The starting design was a 93-residue minibinder set against a DUF559 domain-containing protein from Balneolaceae.

Target sequence: MTKWEVRLWSDLKGKQMFGFKVRRQYGIDNFIVDFYCPEKLAIEVDGDVHYYPDKAEMDKRKDQRLHEEGIQLIRLKNEDLEEDYDSTVIYLEDKFKVRAYELHKPLKVDFD

Starting binder: MSRGARRRRLRKLRRLRRALENLLAKEEPPSPEMLLSVSFYRGLIEPKPPYVEVLEEAERMSPEERRRAVEEMLREVEEEERRLEEELRRMAQ

Predicted complex (target, then binder):
């Protein structure tokens, strides 16, 4: 796992995202995503899309397959995590909130 | 509100403050998407009217208006952070 995957895990583990159970390095068909929760929300910390000529085609196939399964994929760029970590976490929390509303799942907030 | 709930809220306020500070430190004005995200995040912490409720509202704001909204939000977050720190300090005595 990269430095940013490790740091991001510290904010995702323990059901910190509204009670969603997040798993690391999860297999979906023949793809592996960096983080996944059973509510069909996947997170990938972006590898370099520009290293391989056929990378874009492979990502397109992954996106289509995940869409067919009803899985929302959130791609995070390493640059954003480096420059804007707290903003990126806030953006991600919003995605979990939206997903909970789409599934009519009550939000678990950490208030007494 | 319990002491534990206050500590968790303070943690969220501090994350929001750092995000707002970072947005203002950049040469580029805050994007409409970022303004929307921080507006929603603040709503998870306290019941205040959002600066924007949909992306289109943020997109209609000028770059300068978006920066001013973030500046104002930062001031409000800093004040609430100080208030909560004081409450926690008093509860520890």
């Amino acid at each position: 796992m990269t430095k940013w995957e490790v740091r991001l895990w510290s904010d995702l583990k323990g059901k910190q995202m509204f009670g969603f159970k997040v798993r690391r390095q999860y297999g979906i068909d023949n793809f592996i995503v960096d983080f996944y929760c059973p509510e069909k929300l996947a997170i990938e910390v972006d590898g370099d899309v520009h290293y391989y000529p056929d990378k874009a085609e492979m990502d397109k196939r992954k996106d289509q397959r995940l869409h067919e399964e009803g899985i929302q994929l959130i791609r995070l760029k390493n640059e954003d995590l480096e420059e804007d970590y707290d903003s990126t976490v806030i953006y991600l929390e919003d995605k979990f909130k939206v997903r909970a509303y789409e599934l009519h799942k009550p939000l678990k907030v950490d208030f007494d | 509100m319990s002491r534990g709930a206050r500590r968790r809220r303070l943690r969220k306020l501090r994350r929001l403050r750092r995000a707002l500070e970072n947005l203002l430190a950049k040469e580029e004005p805050p994007s409409p998407e970022m303004l929307l995200s921080v507006s929603f995040y603040r709503g998870l912490i306290e019941p205040k009217p959002p600066y924007v409720e949909v992306l289109e509202e943020a997109e209609r704001m000028s770059p300068e208006e978006r920066r001013r909204a973030v500046e104002e939000m930062l001031r409000e977050v800093e004040e609430e952070e100080r208030r909560l720190e004081e409450e926690l300090r008093r509860m520890a005595q």

The binder's first helix faced an acidic stretch of the target, with Arg8, Lys12, Arg15, Arg18 and the following loop's Lys26 forming salt bridges. Its second helix laid Met34, Tyr41 and Leu44 on target Ser87, Ile90, Glu93, Lys97 and Phe18. All structures and outcomes here were computed, and none was measured.

Each trial was built on the best design so far, called the template, and compared with it. Substituted residues always belong to the binder, and the partners they touch belong to the target.

## Trial 1: position 34

Met34, which rested on Ser87 from helix 2, was changed to Ile. Predicted affinity was about the same, and the template stayed. The shorter, branched side chain only grazed Ser87, suggesting that this contact was worth little.

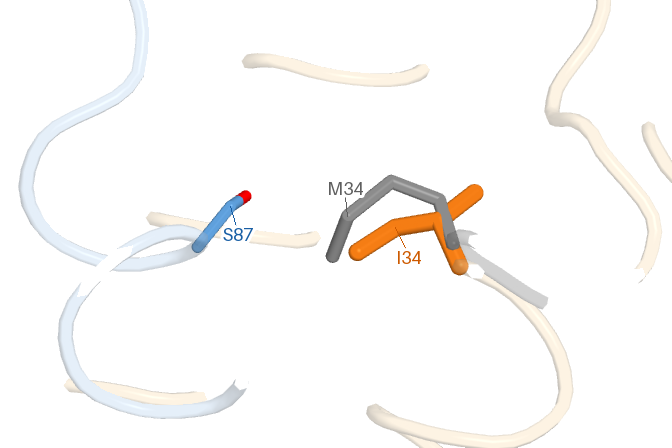
Met34 to Ile beside target Ser87, with the old side chain gray, the new one orange and target residues blue. Throughout, dashed lines are the polar contacts of just the one model drawn; a bond that most other predictions lack is treated as absent in the text.

## Trial 2: positions 15, 18, 23 and 38

The substitutions were Arg15 to Lys, Arg18 to Tyr, Leu23 to Phe and Val38 to Thr. Both arginines had paired with Asp86, and Arg15 also reached Asp11, Val89 and Ile90. Leu23 and Val38 were marginal contacts.

The variant scored far below the template and could not be placed reliably. Lysine keeps the charge but lacks arginine's broad hydrogen-bonding head, and tyrosine is neutral, so a weaker hold on Asp86 was a plausible cause.

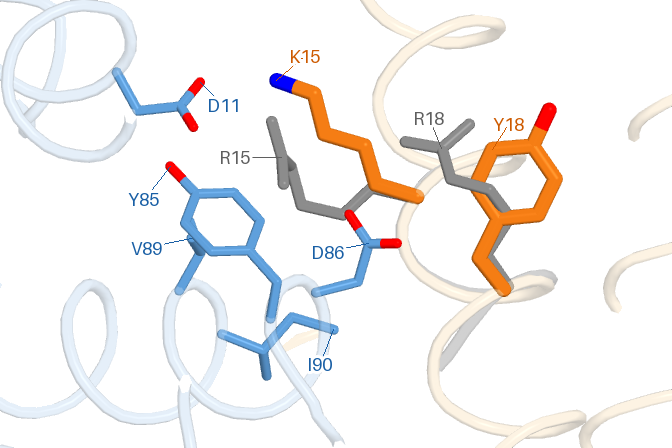
Arg15 to Lys and Arg18 to Tyr, overlaid on the earlier pose near target Asp11, Asp86, Val89 and Ile90.

## Trial 3: positions 2, 8, 18 and 26

Ser2 went to Pro, Arg8 to Tyr, Arg18 to Gln and Lys26 to Leu. Ser2 had no regular partner, while Arg8 had bridged to Asp110 and Asp112, Arg18 to Asp86, and Lys26 to Asp84.

Predicted affinity fell steeply, leaving no dependable pose. Stripping so much positive charge from opposite an acidic surface probably explained it.

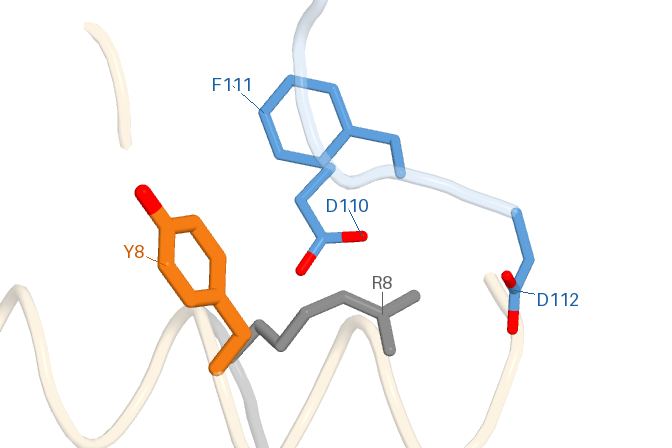
Arg8 to Tyr, overlaid on the earlier pose beside target Asp110, Phe111 and Asp112.

## Trial 4: positions 5, 19, 38 and 41

This trial combined Ala5 to Ile, Ala19 to Glu, Val38 to Arg and Tyr41 to Met. Ala19 had sat against Asp86 and Ser87, and Tyr41 against Ile90 and Glu93. Ala5 and Val38 had brushed Phe111 and Ile90, respectively.

Predicted affinity was lower, and the pose was uncertain. Glu19 may have been repelled by Asp86, or Arg38 may have suited the nonpolar Ile90 poorly.

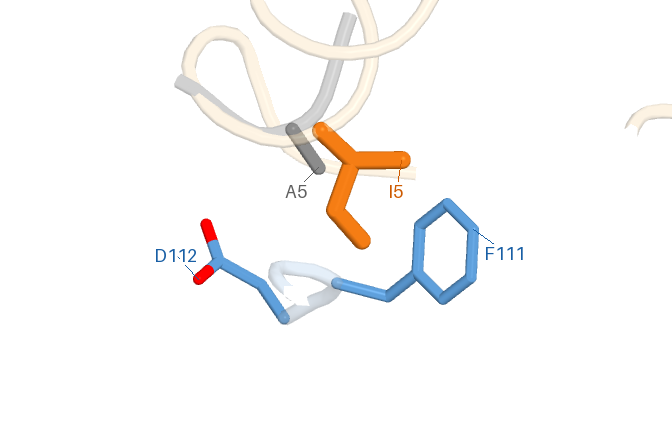
Ala5 to Ile, overlaid on the earlier pose near target Phe111 and Asp112.

## Trial 5: positions 2, 11, 16 and 41

Ser2 became Ile, Arg11 became His, Leu16 became Ile and Tyr41 became Trp. The first two had no lasting contacts, whereas Leu16 lay at the edge of Ile90 and Tyr41 leaned on it.

This design scored well below the template, with no convincing placement. A larger ring and an altered branch point may have fitted badly around Ile90.

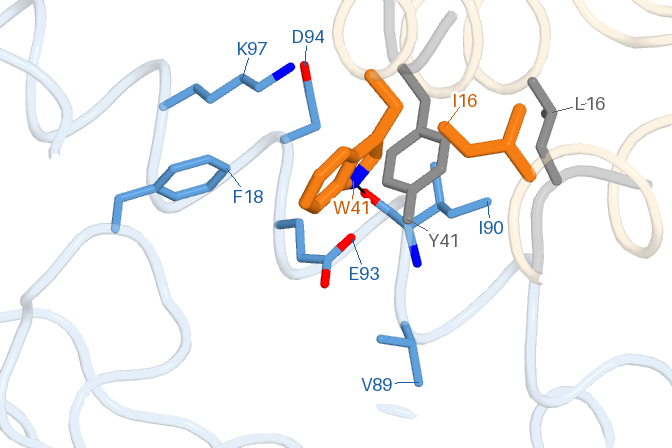
Tyr41 to Trp and Leu16 to Ile, with target Phe18, Ile90, Glu93 and Asp94.

## Trial 6: position 16

Leu16, in light contact with Ile90, was changed to Phe alone. Predicted affinity dropped sharply, and no reliable pose emerged. So small a contact could hardly account for that. More likely the ring did not fit, either against the target or between the binder's own helices.

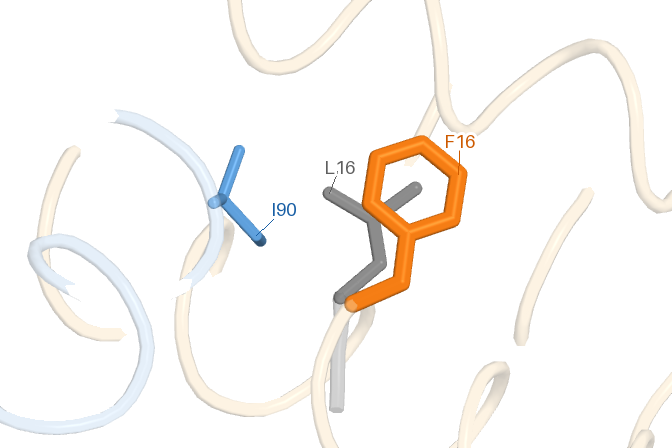
Leu16 to Phe next to target Ile90.

## Trial 7: positions 5, 34, 40 and 58

Ala5 was changed to Lys, Met34 to Ile, Phe40 to Ile and Ala58 to Ile. Ala5 had skimmed Phe111, Met34 had rested on Ser87, and Phe40 had just reached Asp94. Ala58, in helix 3, had no partner.

Predicted affinity rose greatly, and this became the template. Ile40 packed on Asp94, and binder Ser37 gained a hydrogen bond to that residue. Lys5 brushed Asp110, while Ile34 and Ile58 made no steady contact. Helix 2 may have seated more closely, helped by extra charge near the target's acidic tail, but no single substitution could be credited.

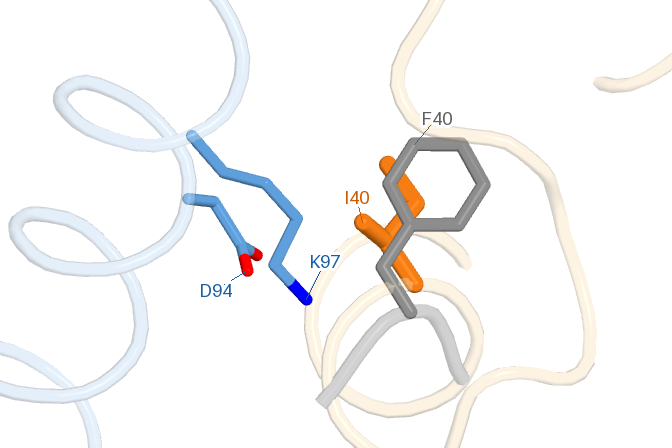
Phe40 to Ile beside target Asp94 and Lys97.

## Trial 8: position 9

Arg9, on the fringe of Phe111 and Asp112, went to Gln. The variant scored below the template and was dropped. Gln9 found no partner, and the bond from binder Ser37 to Asp94 disappeared. Arginine's reach and charge may have helped steady the target's tail.

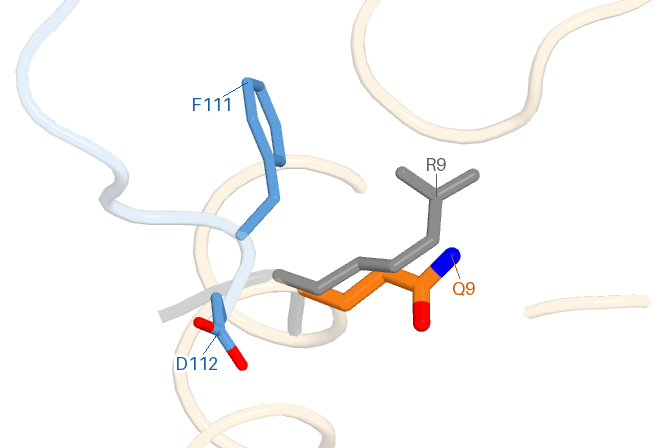
Arg9 to Gln near target Phe111 and Asp112.

## Trial 9: positions 41, 42 and 47

The substitutions were Tyr41 to Met, Arg42 to His and Pro47 to Asn. Tyr41 had covered Ile90 and Glu93, the loop residue Pro47 had touched Lys97, and Arg42 had no partner.

Predicted affinity was higher, and all three were carried forward. Met41 kept the tyrosine's partners and added Phe18 and Asp94, while His42 and Asn47 stayed clear. Binder Leu16 now packed on Ile90, and Ile34 on Tyr91. Flexible methionine may have followed the surface better than a rigid ring, though it was never tested alone and had also been in the lower-scoring trial 4.

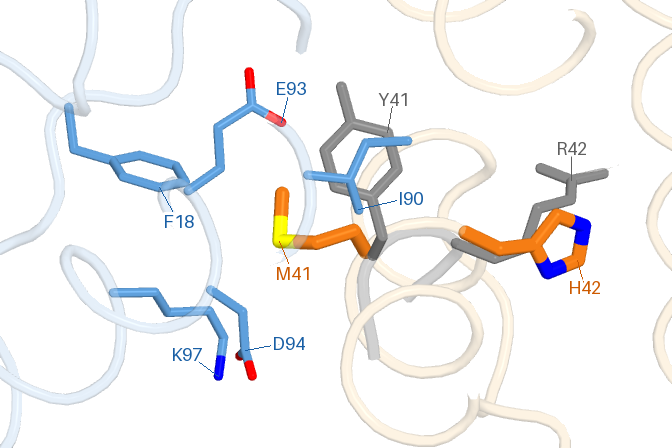
Tyr41 to Met and Arg42 to His, with target Phe18, Ile90, Glu93 and Asp94.

## Trial 10: positions 9, 15, 19 and 40

Arg9 went to Gln, Arg15 to Tyr, Ala19 to Gln and Ile40 to Ala. Arg9 had lain on Phe111, Arg15 had bridged Asp11 and Asp86, Ala19 had met Asp86 and Ser87, and Ile40 had touched Lys97.

A large fall in predicted affinity followed, and the pose became unclear. Tyrosine could not replace the salt bridges, and Gln19 may have crowded a close approach.

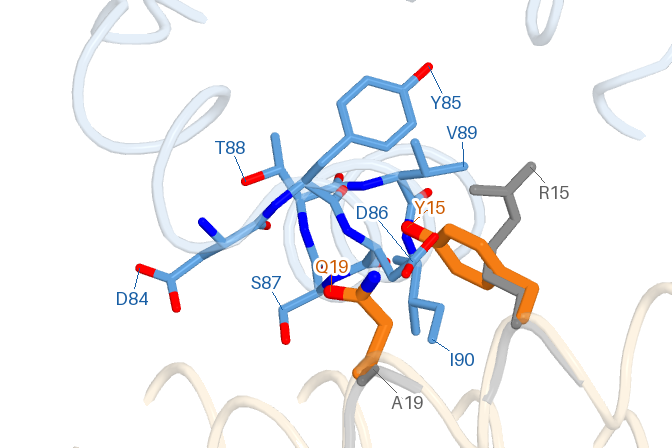
Arg15 to Tyr and Ala19 to Gln, overlaid on the earlier pose by target Asp86, Ser87 and Ile90.

## Trial 11: positions 9, 15, 22 and 26

Here Arg9 became Phe, Arg15 became Tyr, Asn22 became Lys and Lys26 became Tyr. Arg9 and Arg15 had the contacts just described. Asn22 had hydrogen-bonded to Asp84 and the Glu83 backbone, and Lys26 had paired with Asp84.

The result scored far below the template and lacked a trustworthy pose. Aromatic rings were probably poor replacements along this polar network.

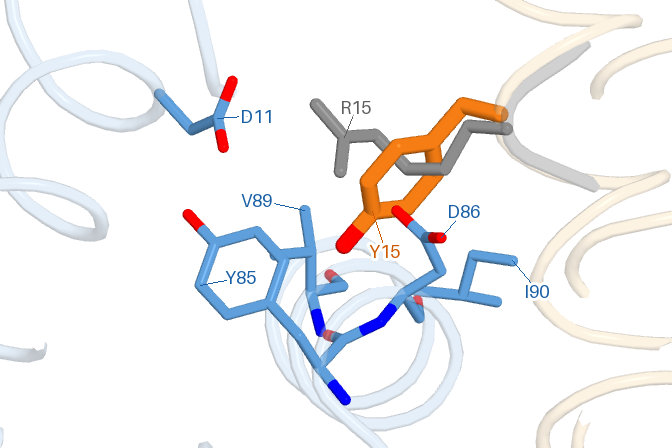
Arg15 to Tyr, overlaid on the earlier pose among target Asp11, Asp86, Val89 and Ile90.

## Trial 12: positions 8, 15 and 37

Arg8 was changed to Asn, Arg15 to Met and Ser37 to Trp. Arg8 had lain on Asp110, Arg15 between Asp11 and Asp86, and Ser37 against Tyr91 and Asp94.

Predicted affinity was much lower, with no settled placement. Methionine could mimic arginine's nonpolar stem but not its charge, and tryptophan was probably too large for the serine's space.

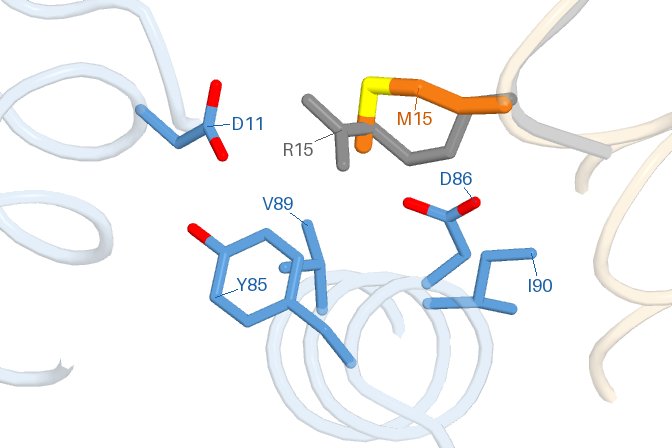
Arg15 to Met among target Asp11, Asp86, Val89 and Ile90.

## Trial 13: position 46

Glu46, in helix 2 with no regular target contact, went to Met. The variant scored above the template and replaced it. Met46 had no partner either, although binder Ile40 regained its packing on Asp94. The contacts did not clearly explain the gain, but one less negative charge may have suited this acidic target.

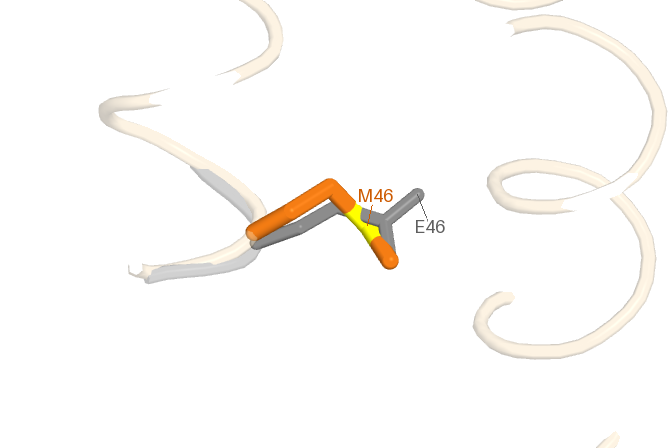
Glu46 to Met, with no target residue close enough to be drawn.

## Trial 14: position 34

Ile34, now resting on Tyr91, was returned to Met. Predicted affinity fell a long way. Met34 shifted to Ser87, and binder Ser37 lost both its packing on Tyr91 and its bond to Asp94. The same pair of residues had been interchangeable in trial 1, so isoleucine's value apparently depended on the surrounding substitutions.

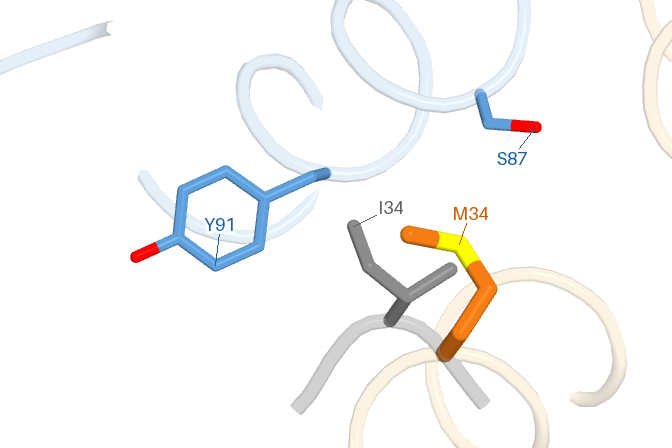
Ile34 to Met near target Ser87 and Tyr91.

## Trial 15: positions 5, 34, 40 and 41

Lys5 went to Ala, Ile34 to Met, Ile40 to Phe and Met41 to Tyr, all starting residues. Lys5 had bonded to the Asp112 backbone, while the other three had covered Phe18, Ile90, Tyr91, Glu93, Asp94 and Lys97.

This variant scored far below the template. Tyr41 gained a hydrogen bond to Glu93 but did not reach Phe18 or Asp94, Phe40 made only glancing contact, and binder Ser37 lost its partners. Met34 alone had already caused a large drop, so the others' share was unclear.

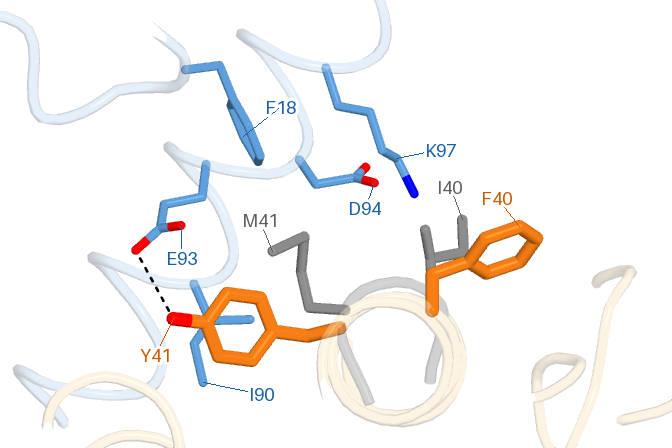
Met41 to Tyr and Ile40 to Phe, with target Phe18, Ile90, Glu93, Asp94 and Lys97.

## Trial 16: position 33

Glu33, at the rim of the interface by Tyr91, became Asp. Predicted affinity was essentially unchanged, and the template was kept. Asp33 grazed Tyr91 in the same way, so side-chain length seemed unimportant here.

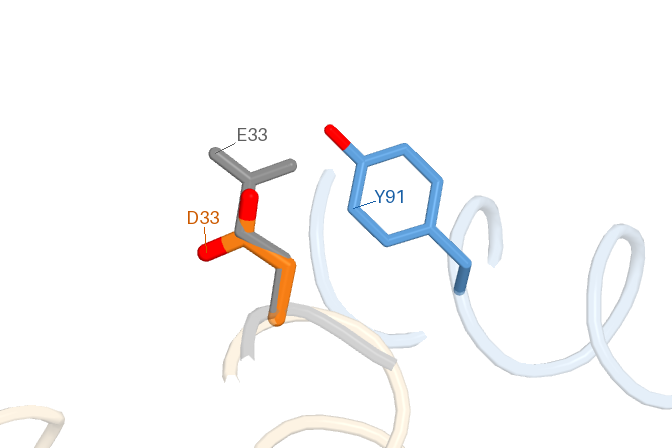
Glu33 to Asp beside target Tyr91.

## Trial 17: position 34

Ile34, the partner of Tyr91, was changed to Pro. Predicted affinity was far lower. Pro34 only skimmed Asp84 and Ser87, and the bond from binder Ser37 to Asp94 was lost. As with methionine, losing Tyr91 may have unseated helix 2, and proline could also have distorted it.

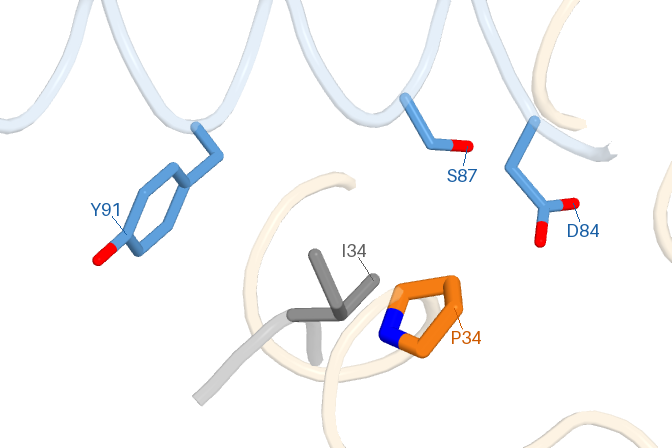
Ile34 to Pro near target Asp84, Ser87 and Tyr91.

## Trial 18: position 33

Glu33, lightly touching Tyr91, went to Lys. The design scored below the template. Lys33 had no steady partner, and the distant binder residues Lys5 and Arg8 lost their hydrogen bonds to the target's tail. Since Asp was tolerated, negative charge here may have stabilized the binder's helix, though the contacts gave no direct explanation.

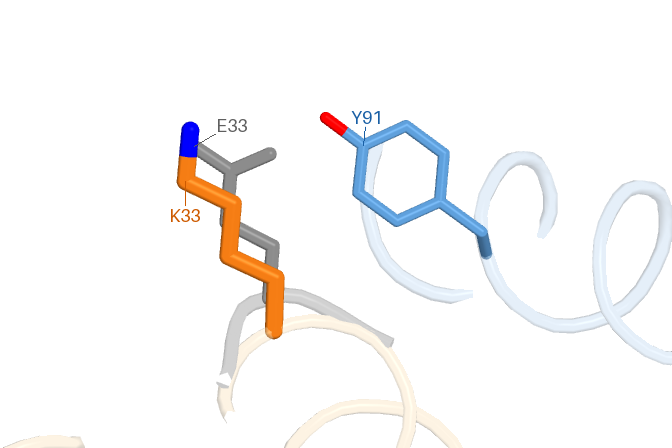
Glu33 to Lys near target Tyr91.

## Trial 19: positions 15, 18 and 45

Arg15 became Glu, Arg18 became Lys and Ile45 became Met. The arginines had shared Asp86, with Arg15 also pairing with Asp11, and Ile45 had packed on Phe111.

Predicted affinity fell heavily, and the binder could not be placed with confidence. Glu15 would have put a negative charge between two aspartates, the likeliest source of trouble.

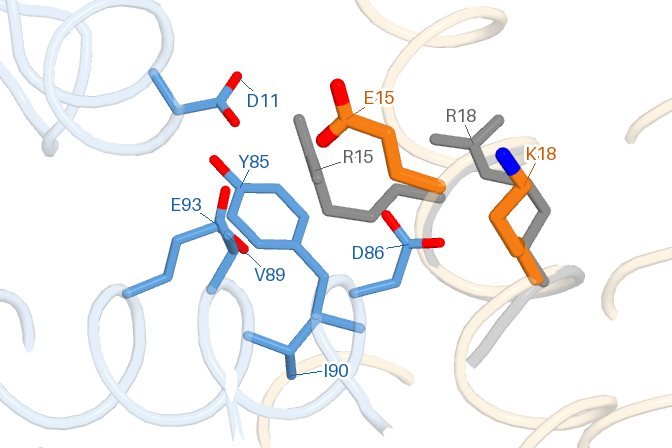
Arg15 to Glu and Arg18 to Lys, overlaid on the earlier pose near target Asp11, Asp86 and Glu93.

## The design and its target

The best design came from trial 13 and also carried the substitutions of trials 7 and 9. It scored far above the start, with a confidently predicted interface.

Final binder: MSRGKRRRRLRKLRRLRRALENLLAKEEPPSPEILLSVSIMHGLIMNKPPYVEVLEEIERMSPEERRRAVEEMLREVEEEERRLEEELRRMAQ

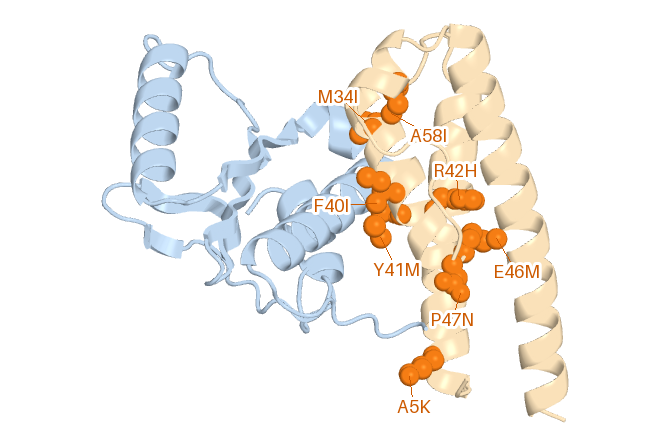
The final complex, with the target pale blue, the binder pale orange and side chains that differ from the start as orange spheres.

The predictions favored a basic first helix. Binder Lys5, Arg8 and Arg9 met the target's tail from Asp110 to Asp112, Lys12 paired with Glu93, Arg15 and Arg18 held Asp86, and Asn22 and Lys26 held Asp84. Every variant lacking Arg15 scored far lower, although each carried other substitutions too.

On helix 2, they favored nonaromatic hydrophobic side chains: Ile34 on target Tyr91, Ile40 on Asp94 and Lys97, Met41 across Phe18 and Ile90, and Leu44 and Ile45 by Phe111. A small, polar Ser37 bonded to Asp94, while Leu16 and Ala19 on helix 1 fitted against Ile90 and Ser87.

Single substitutions argued against Phe16, Gln9, Lys33, and Met or Pro at position 34 once Ile rested on Tyr91. Added positive charge was therefore not favored everywhere. Less certainly, the predictions also discouraged new aromatic bulk in the interface and acidic side chains facing target Asp86.